The most distinctive residue of this site is a phenylalanine in a strand of the target, because the binder grips it by the backbone as well as by side chains. The target is an acyltransferase from Archaea, and the chain shown may be one domain of a longer protein. The binder is a nanobody of 118 residues. Every structure and every outcome below is a computed prediction drawn from a modelled interface, and none has been measured. Both chains are numbered sequentially from the first residue shown.

Target sequence: MPGLGALVLRRLGAKMGQGAIASFVADPYMIEMGDGSMAGGGSIISGHIFDRGKLRVGKIKIGKNVVIGGNSVVFPDVEIGDNSVVGALSLVTSGTRIPPNQVWAGIPARPMMTIDGKPLREEKDKNSEAGGLS

Starting binder sequence: EVQLVESGGGLVQPGGSLRLSCAASDYTSSIILMGWYRQAPGKGREFVAAIFSNGYTYYADSVKGRFTISRDNSKNTVYLQMNSLRAEDTAVYYCAALVLSSDFGVYWGQGTQVTVSS

The predicted pose of the binder on its target:
């Protein structure tokens, strides 16, 4: 169902706010996107993922005015607070909770700054992507 | 569904180079990214490098400038060129692929050992 409008996603069970735009959405019945939020071209929002033969499922709750950069992936069991930005080419791994008003990016996505430019970057990345892809 | 086969590991002196290869059993436009993770003795698995299907690359800070990831689309093969190797690069290197096909999942290779010692 990639590239379909919000009307189709709502028919498939997604809670899509006014003006919300998504690209590819798997498991629409597990997805909420608040008013004015957009997911860029090539992005994937999925309520499930298989990893090493095990299925992980979880709801995805995206707040208002969120921007998800192009070609980024949002895994199951994720919450993204209002006004936050996920940079392009980023992986928001399962269990991630992005507070409002922050910019996150990378593999896995990590806090970079507040939306007004105040740095949030974690110190040394001794293992920034530890544990795996999901 | 997708099987990943790594090769190219071995023993090398500090400052040397190695080239790892990872061949995917099934090429499809639904491979979103492929990449490399590594696990040193007594440590957790850490991200090394990834290449997206559109060719864009991303590297961990610890390897940036020394390692280069590339992809041969005609052969479903990803390469990791590792230059200026250091003792701390010693690890088992795992290929990983994030795939969207009839399902959405992560696939891992069995790993190839890289040892950097004099």
């Amino acid at each position: 169902m990639p590239g379909l409008g919000a009307l189709v996603l709502r028919r498939l069970g997604a809670k899509m706010g006014q003006g919300a735009i998504a690209s590819f959405v798997a498991d629409p019945y597990m997805i909420e996107m608040g008013d004015g939020s957009m997911a860029g071209g090539g992005s994937i929002i999925s309520g499930h993922i298989f990893d090493r033969g095990k299925l992980r499922v979880g709801k995805i709750k995206i707040g208002k005015n969120v921007v998800i950069g192009g070609n980024s992936v949002v895994f199951p069991d994720v919450e993204i607070g209002d006004n936050s930005v996920v940079g392009a080419l980023s992986l928001v791994t399962s269990g991630t909770r992005i507070p409002p008003n922050q910019v996150w990016a990378g593999i896995p996505a990590r806090p970079m700054m507040t939306i007004d430019g105040k740095p949030l970057r974690e110190e040394k990345d001794k293992n920034s992507e530890a544990g795996g892809l999901s | 569904e997708v099987q990943l086969v790594e090769s190219g590991g071995g023993l090398v002196q500090p400052g040397g180079s190695l080239r790892l290869s990872c061949a995917a059993s099934d090429y499809t436009s639904s491979i979103i990214l492929m990449g490399w993770y590594r696990q040193a003795p007594g440590k957790g698995r850490e991200f090394v490098a990834a290449i997206f299907s559109n060719g864009y690359t991303y590297y961990a800070d610890s390897v940036k400038g020394r390692f280069t990831i590339s992809r041969d689309n005609s052969k479903n093969t990803v390469y990791l060129q590792m230059n200026s190797l250091r003792a701390e690069d010693t690890a088992v290197y795992y290929c990983a692929a994030l795939v969207l096909s009839s399902d959405f999942g992560v696939y891992w290779g069995q790993g190839t050992q890289v040892t950097v010692s004099s």

That phenylalanine is F50. In the starting model it forms backbone hydrogen bonds with binder residues F104 and V106, both in CDR3. Around it the target is largely nonpolar: F24, I44, I49, V73 and F75 face CDR3, while L89, L91, G106 and I107 lie against CDR1, CDR2 and nearby framework. Two charged target residues interrupt this surface. D51 accepts a hydrogen bond from the binder's W108, and R52 sits close to the binder's R45, a pairing of like charges. Each step below makes one swap in the current lead and is compared with that lead.

Step 1 swaps G105→P in CDR3. The swap is expected to weaken the complex with the target by a large margin, and the starting design remains the current lead. G105 makes only marginal contact with the target's I49 and F50, and with P105 the model gives no reliable placement of the binder. Proline is bulkier and more rigid than glycine, which may not suit a loop held this close to F50.

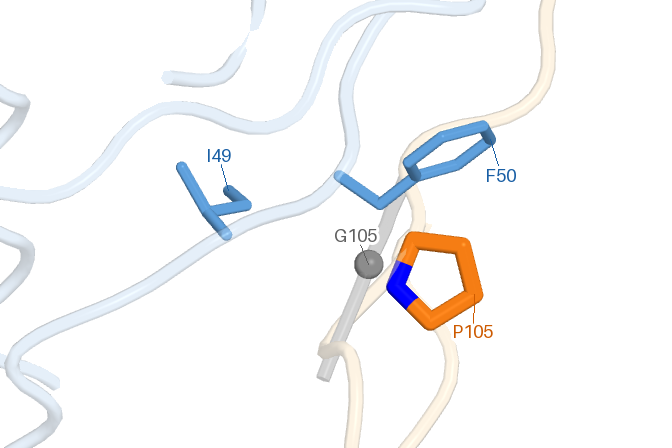
Binder swap G105→P beside target residues I49 and F50, with the old side chain in gray, the new one in orange and the target's residues in blue. Each close-up shows one of several predicted models, with close polar atoms joined by dashes; a bond that most other predictions lack is treated as absent in the text.

Step 2 swaps V106→E, also in CDR3. Predicted affinity shows a large loss, and the current lead does not change. V106 lies against the target's I49, D51 and L133 while its backbone hydrogen-bonds with F50. E106 leaves the model without a dependable pose, so no new contacts can be read. A likely reason is charge: glutamate is negative, and it would replace a nonpolar side chain next to I49, L133 and the equally negative D51.

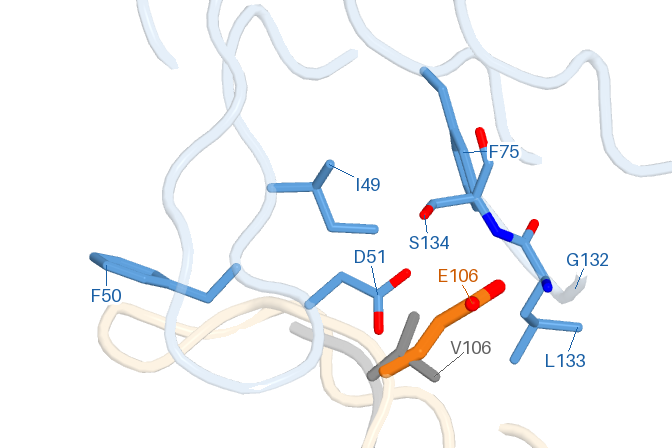
Binder swap V106→E, laid onto the earlier design's pose, with target residues I49, F50, D51, F75, G132, L133 and S134.

Step 3 swaps Y58→F in CDR2. The binder with F58 should bind the target far less avidly than the current lead, which is kept. Y58 packs against the target's G106 and I107, and the model finds no convincing pose once F58 replaces it. The swap removes only a hydroxyl group, and no hydrogen bond from that group is seen beforehand, so the contacts do not explain so large a drop.

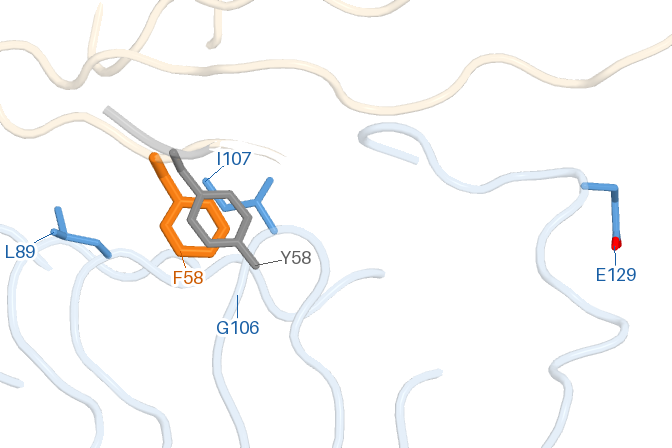
Binder swap Y58→F with target residues L89, G106, I107 and E129.

Step 4 swaps V106→F in CDR3. The swap is expected to strengthen the complex with the target by a large margin, and the design with F106 becomes the current lead. V106 touches I49, D51 and L133. F106 keeps I49 and D51, exchanges L133 for F75, and retains the backbone hydrogen bond with F50. Elsewhere, the binder's L98 gives up its own contact with F75. The larger aromatic side chain probably offers more nonpolar surface to this part of the target than valine does.

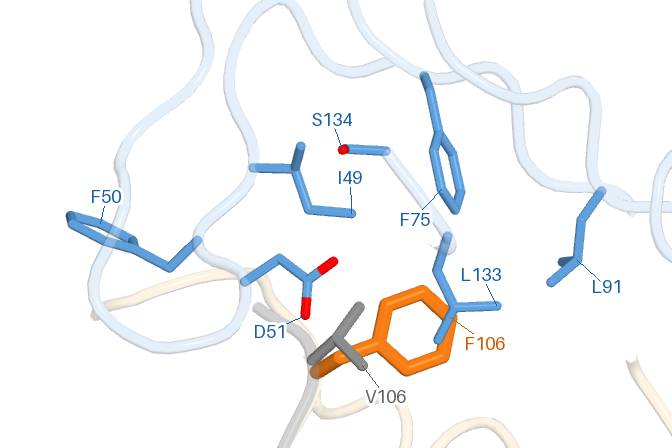
Binder swap V106→F with target residues I49, F50, D51, F75, L91, L133 and S134.

Step 5 swaps Y56→L in CDR2. Predicted affinity is at about parity, and the current lead stays in place. Y56 rests on the target's L89, and L56 rests on the same residue. Both side chains can offer nonpolar surface to a leucine, which may be all this position supplies.

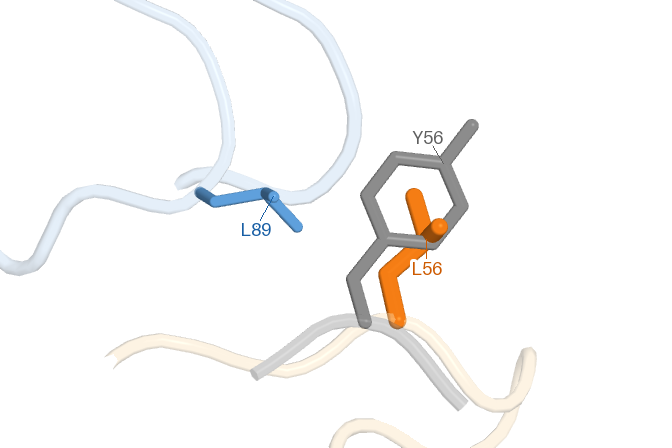
Binder swap Y56→L with target residue L89.

Step 6 swaps G105→A in CDR3. The binder with A105 should bind the target more avidly than the current lead, and it takes over that role, now carrying F106 and A105. G105 makes only slight contact with I49 and F50, whereas A105 packs against F50. Other binder residues shift too: R45 gains contact with L133 and L98 regains F75, while F106 loses I49. The added methyl group is small and nonpolar, a plausible fit beside F50, though the changes elsewhere may contribute.

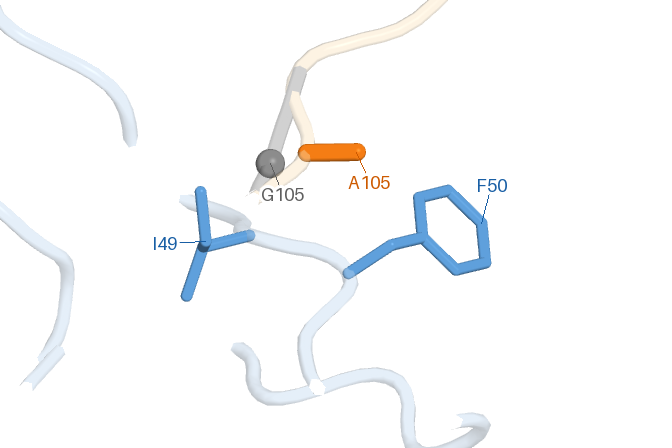
Binder swap G105→A with target residues I49 and F50.

Step 7 swaps Y58→Q in CDR2. The swap is expected to strengthen the complex with the target, and the design with Q58, A105 and F106 becomes the current lead. Y58 packs on G106 and I107. Q58 keeps I107, lets G106 go, adds contact with L89 and forms a hydrogen bond from its side chain to the backbone of L89. That hydrogen bond, made by an uncharged polar group, is the likeliest source of the improvement.

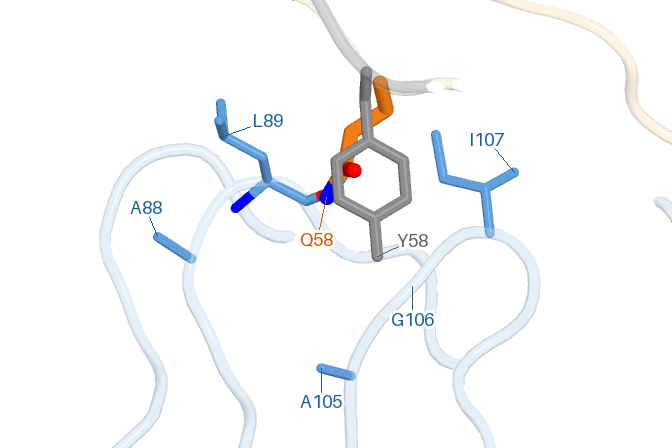
Binder swap Y58→Q with target residues A88, L89, A105, G106 and I107.

Step 8 swaps L98→R in CDR3. Predicted affinity shows a large loss, and the current lead holds. L98 packs against the target's V73 and F75, both nonpolar. With R98 the model cannot settle the binder with any confidence. Arginine's positive charge has no evident partner in the contacts L98 makes, which probably counts against it.

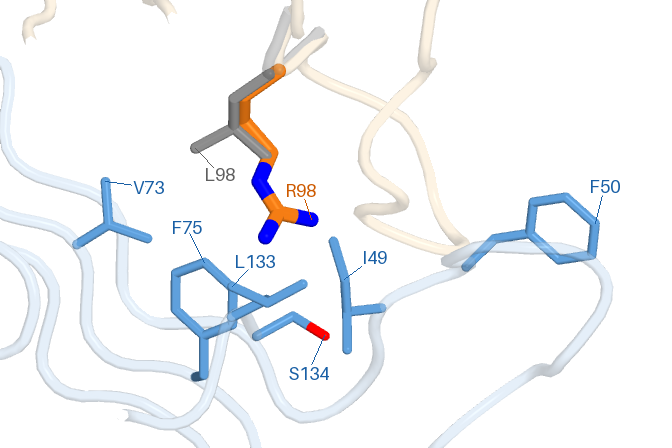
Binder swap L98→R, laid onto the earlier design's pose, with target residues I49, F50, V73, F75, L133 and S134.

Step 9 swaps F106→H in CDR3. The binder with H106 should bind the target far less avidly than the current lead, which is retained. F106 now packs on D51, F75 and S134, with its backbone bonded to F50. H106 yields no pose worth trusting. Histidine is aromatic too, but smaller and more polar than phenylalanine, so aromaticity alone does not appear to be enough here.

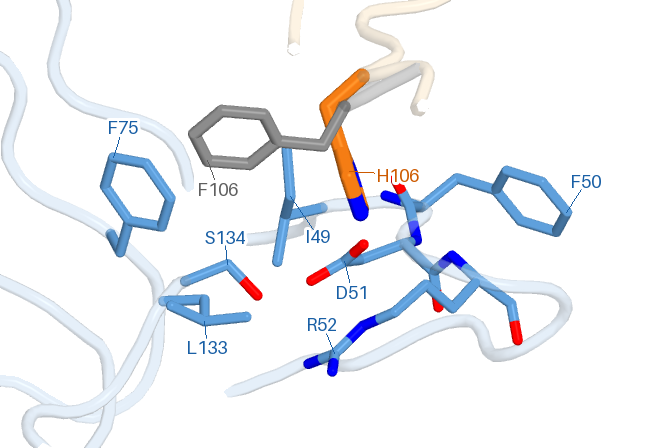
Binder swap F106→H, laid onto the earlier design's pose, with target residues I49, F50, D51, R52, F75, L133 and S134.

Step 10 swaps Q58→R in CDR2. The swap is expected to weaken the complex with the target, and the current lead keeps Q58. Q58 hydrogen-bonds to the backbone of L89 and packs on L89 and I107. R58 makes more contacts, not fewer: its side chain bonds to the backbone of both A88 and L89, and it packs on L89, G106 and I107. The contact list therefore does not account for the drop, although the added charge may carry a cost.

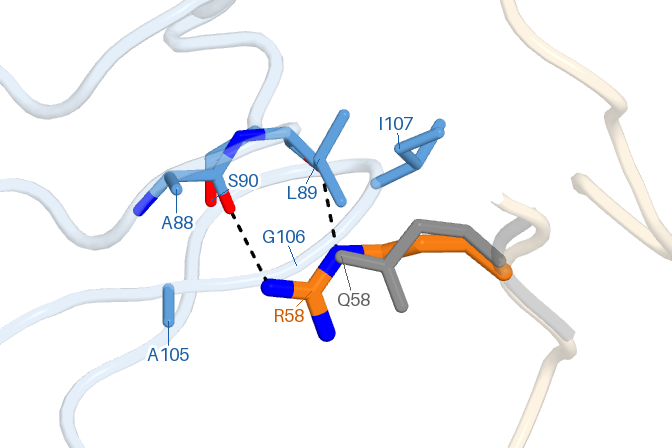
Binder swap Q58→R with target residues A88, L89, S90, A105, G106 and I107.

Step 11 swaps L33→R in CDR1. Predicted affinity shows a large loss, and the current lead is unchanged. L33 packs on the target's L91. With R33 the binder takes up a different pose, in which the arginine forms a salt bridge with D116, bonds to the backbone of I115 and packs on I115. The new polar contacts evidently do not make up for leaving the original arrangement.

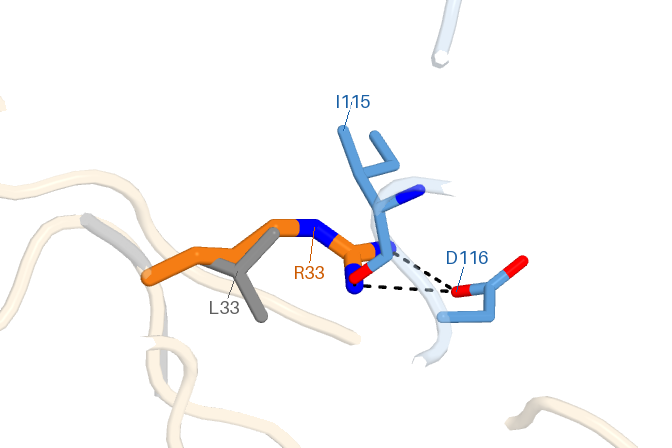
Binder swap L33→R, with the old binder laid onto the new pose, and target residues I115 and D116.

Step 12 swaps L100→Y in CDR3. The binder with Y100 should bind the target about as avidly as the current lead, which stays as it is. L100 packs on F24 and I44; Y100 keeps F24 but not I44. An aromatic side chain against F24 may offset the lost contact.

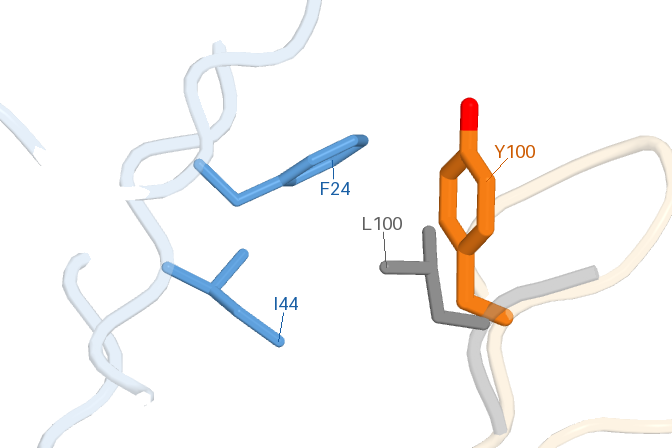
Binder swap L100→Y with target residues F24 and I44.

Step 13 swaps F52→Y in CDR2. The swap is expected to weaken the complex with the target by a large margin, so F52 remains in the current lead. F52 packs on L89, L91 and I107. Y52 keeps L89 and I107 and gains a hydrogen bond to the backbone of L89, but loses L91. The added hydroxyl makes the side chain more polar among nonpolar neighbours, which may matter, yet the contacts only partly explain a drop this large.

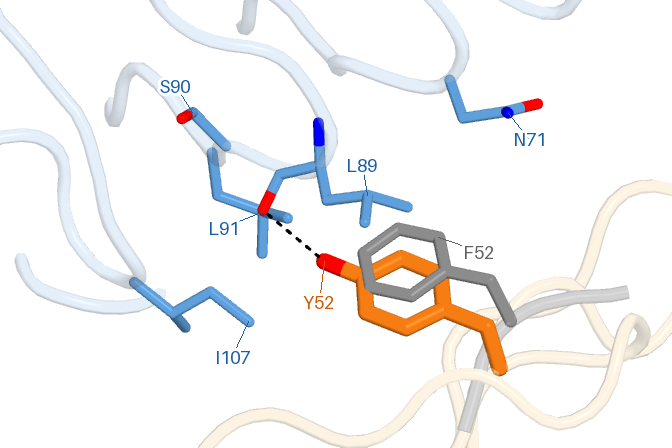
Binder swap F52→Y with target residues N71, L89, S90, L91 and I107.

Step 14 swaps F106→E in CDR3. Predicted affinity shows a large loss, and the current lead stands. F106 packs on D51, F75 and S134 alongside its backbone bond to F50, and E106 again leaves no pose the model can support. As with the earlier glutamate at this position, negative charge near D51 is the probable difficulty.

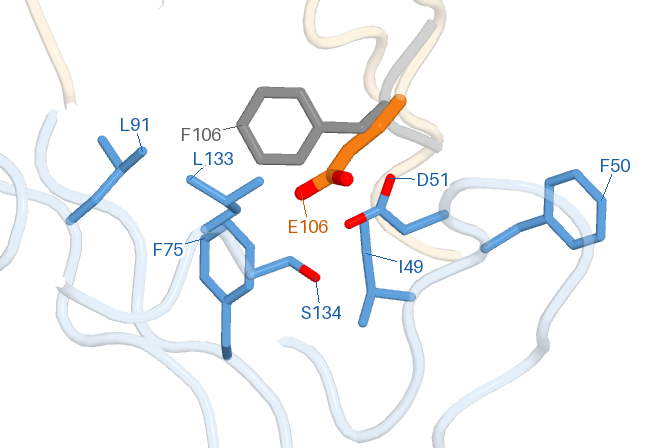
Binder swap F106→E, laid onto the earlier design's pose, with target residues I49, F50, D51, F75, L91, L133 and S134.

Step 15 swaps F52→N in CDR2. The binder with N52 should bind the target far less avidly than the current lead, which is kept. In place of F52's packing on L89, L91 and I107, N52 only grazes N71 and L89. The binder's F104 gains contact with F75, without rescuing the prediction. Asparagine is smaller and polar, and probably leaves this nonpolar patch poorly covered.

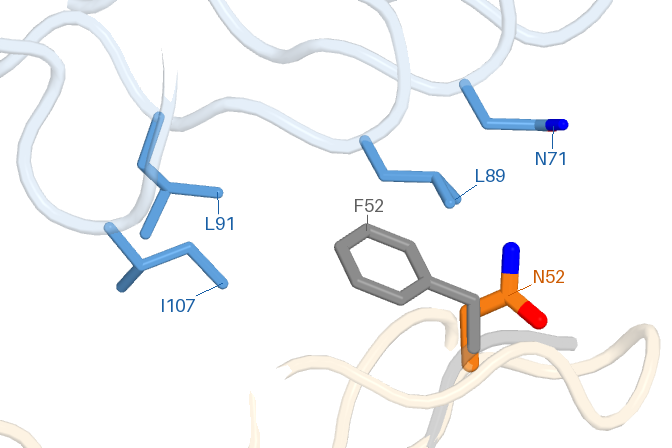
Binder swap F52→N with target residues N71, L89, L91 and I107.

Step 16 swaps L100→D in CDR3. The swap is expected to weaken the complex with the target by a large margin, and the current lead keeps L100. L100 packs on F24 and I44, while D100 has only a faint contact with F24. F104 again picks up F75. A short, negatively charged side chain is a poor match for two nonpolar residues.

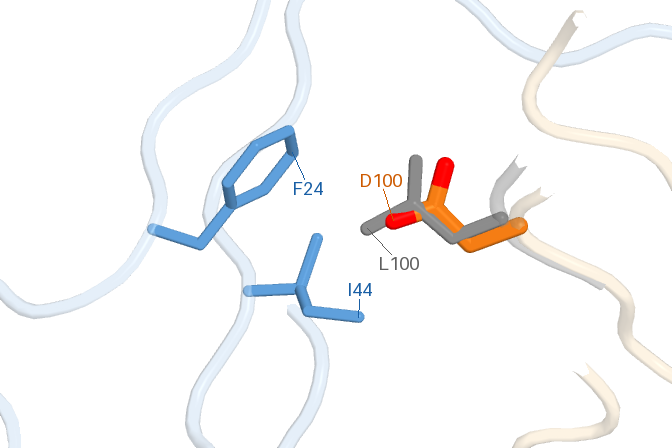
Binder swap L100→D with target residues F24 and I44.

The best design overall is therefore the one reached at step 7, with Y58→Q, G105→A and V106→F, and it is predicted to bind far better than the starting design.

Final binder sequence: EVQLVESGGGLVQPGGSLRLSCAASDYTSSIILMGWYRQAPGKGREFVAAIFSNGYTQYADSVKGRFTISRDNSKNTVYLQMNSLRAEDTAVYYCAALVLSSDFAFYWGQGTQVTVSS

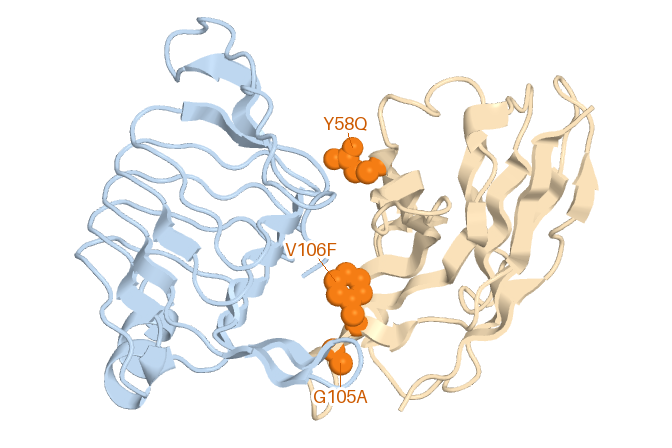
The whole final complex, with the target in pale blue, the binder in pale orange and the side chains that differ from the start as orange spheres.

Taken together, the predictions favor a binder that covers a nonpolar surface and reserves polar groups for a few defined places. CDR3 carries much of the interface. Position 106 favors phenylalanine over valine, and both histidine and glutamate fare badly there. Position 105 favors alanine over glycine, with proline unsuitable. Position 98 favors leucine over arginine beside V73 and F75. Position 100 accepts leucine or tyrosine against F24, but not aspartate.

In CDR2, position 52 favors phenylalanine, since neither tyrosine nor asparagine replaces it, and position 56 tolerates tyrosine or leucine on L89. Position 58 is the exception to the nonpolar rule: glutamine, bonded to the backbone of L89, is preferred to tyrosine, and arginine falls behind glutamine despite similar bonds. The poor result for phenylalanine at 58 remains unexplained. In CDR1, leucine at 33 is favored against L91, and arginine there goes with a different pose. What to avoid, above all, is a charged side chain in place of a nonpolar one facing this surface, and a new hydrogen bond should not be assumed to repay lost nonpolar contact.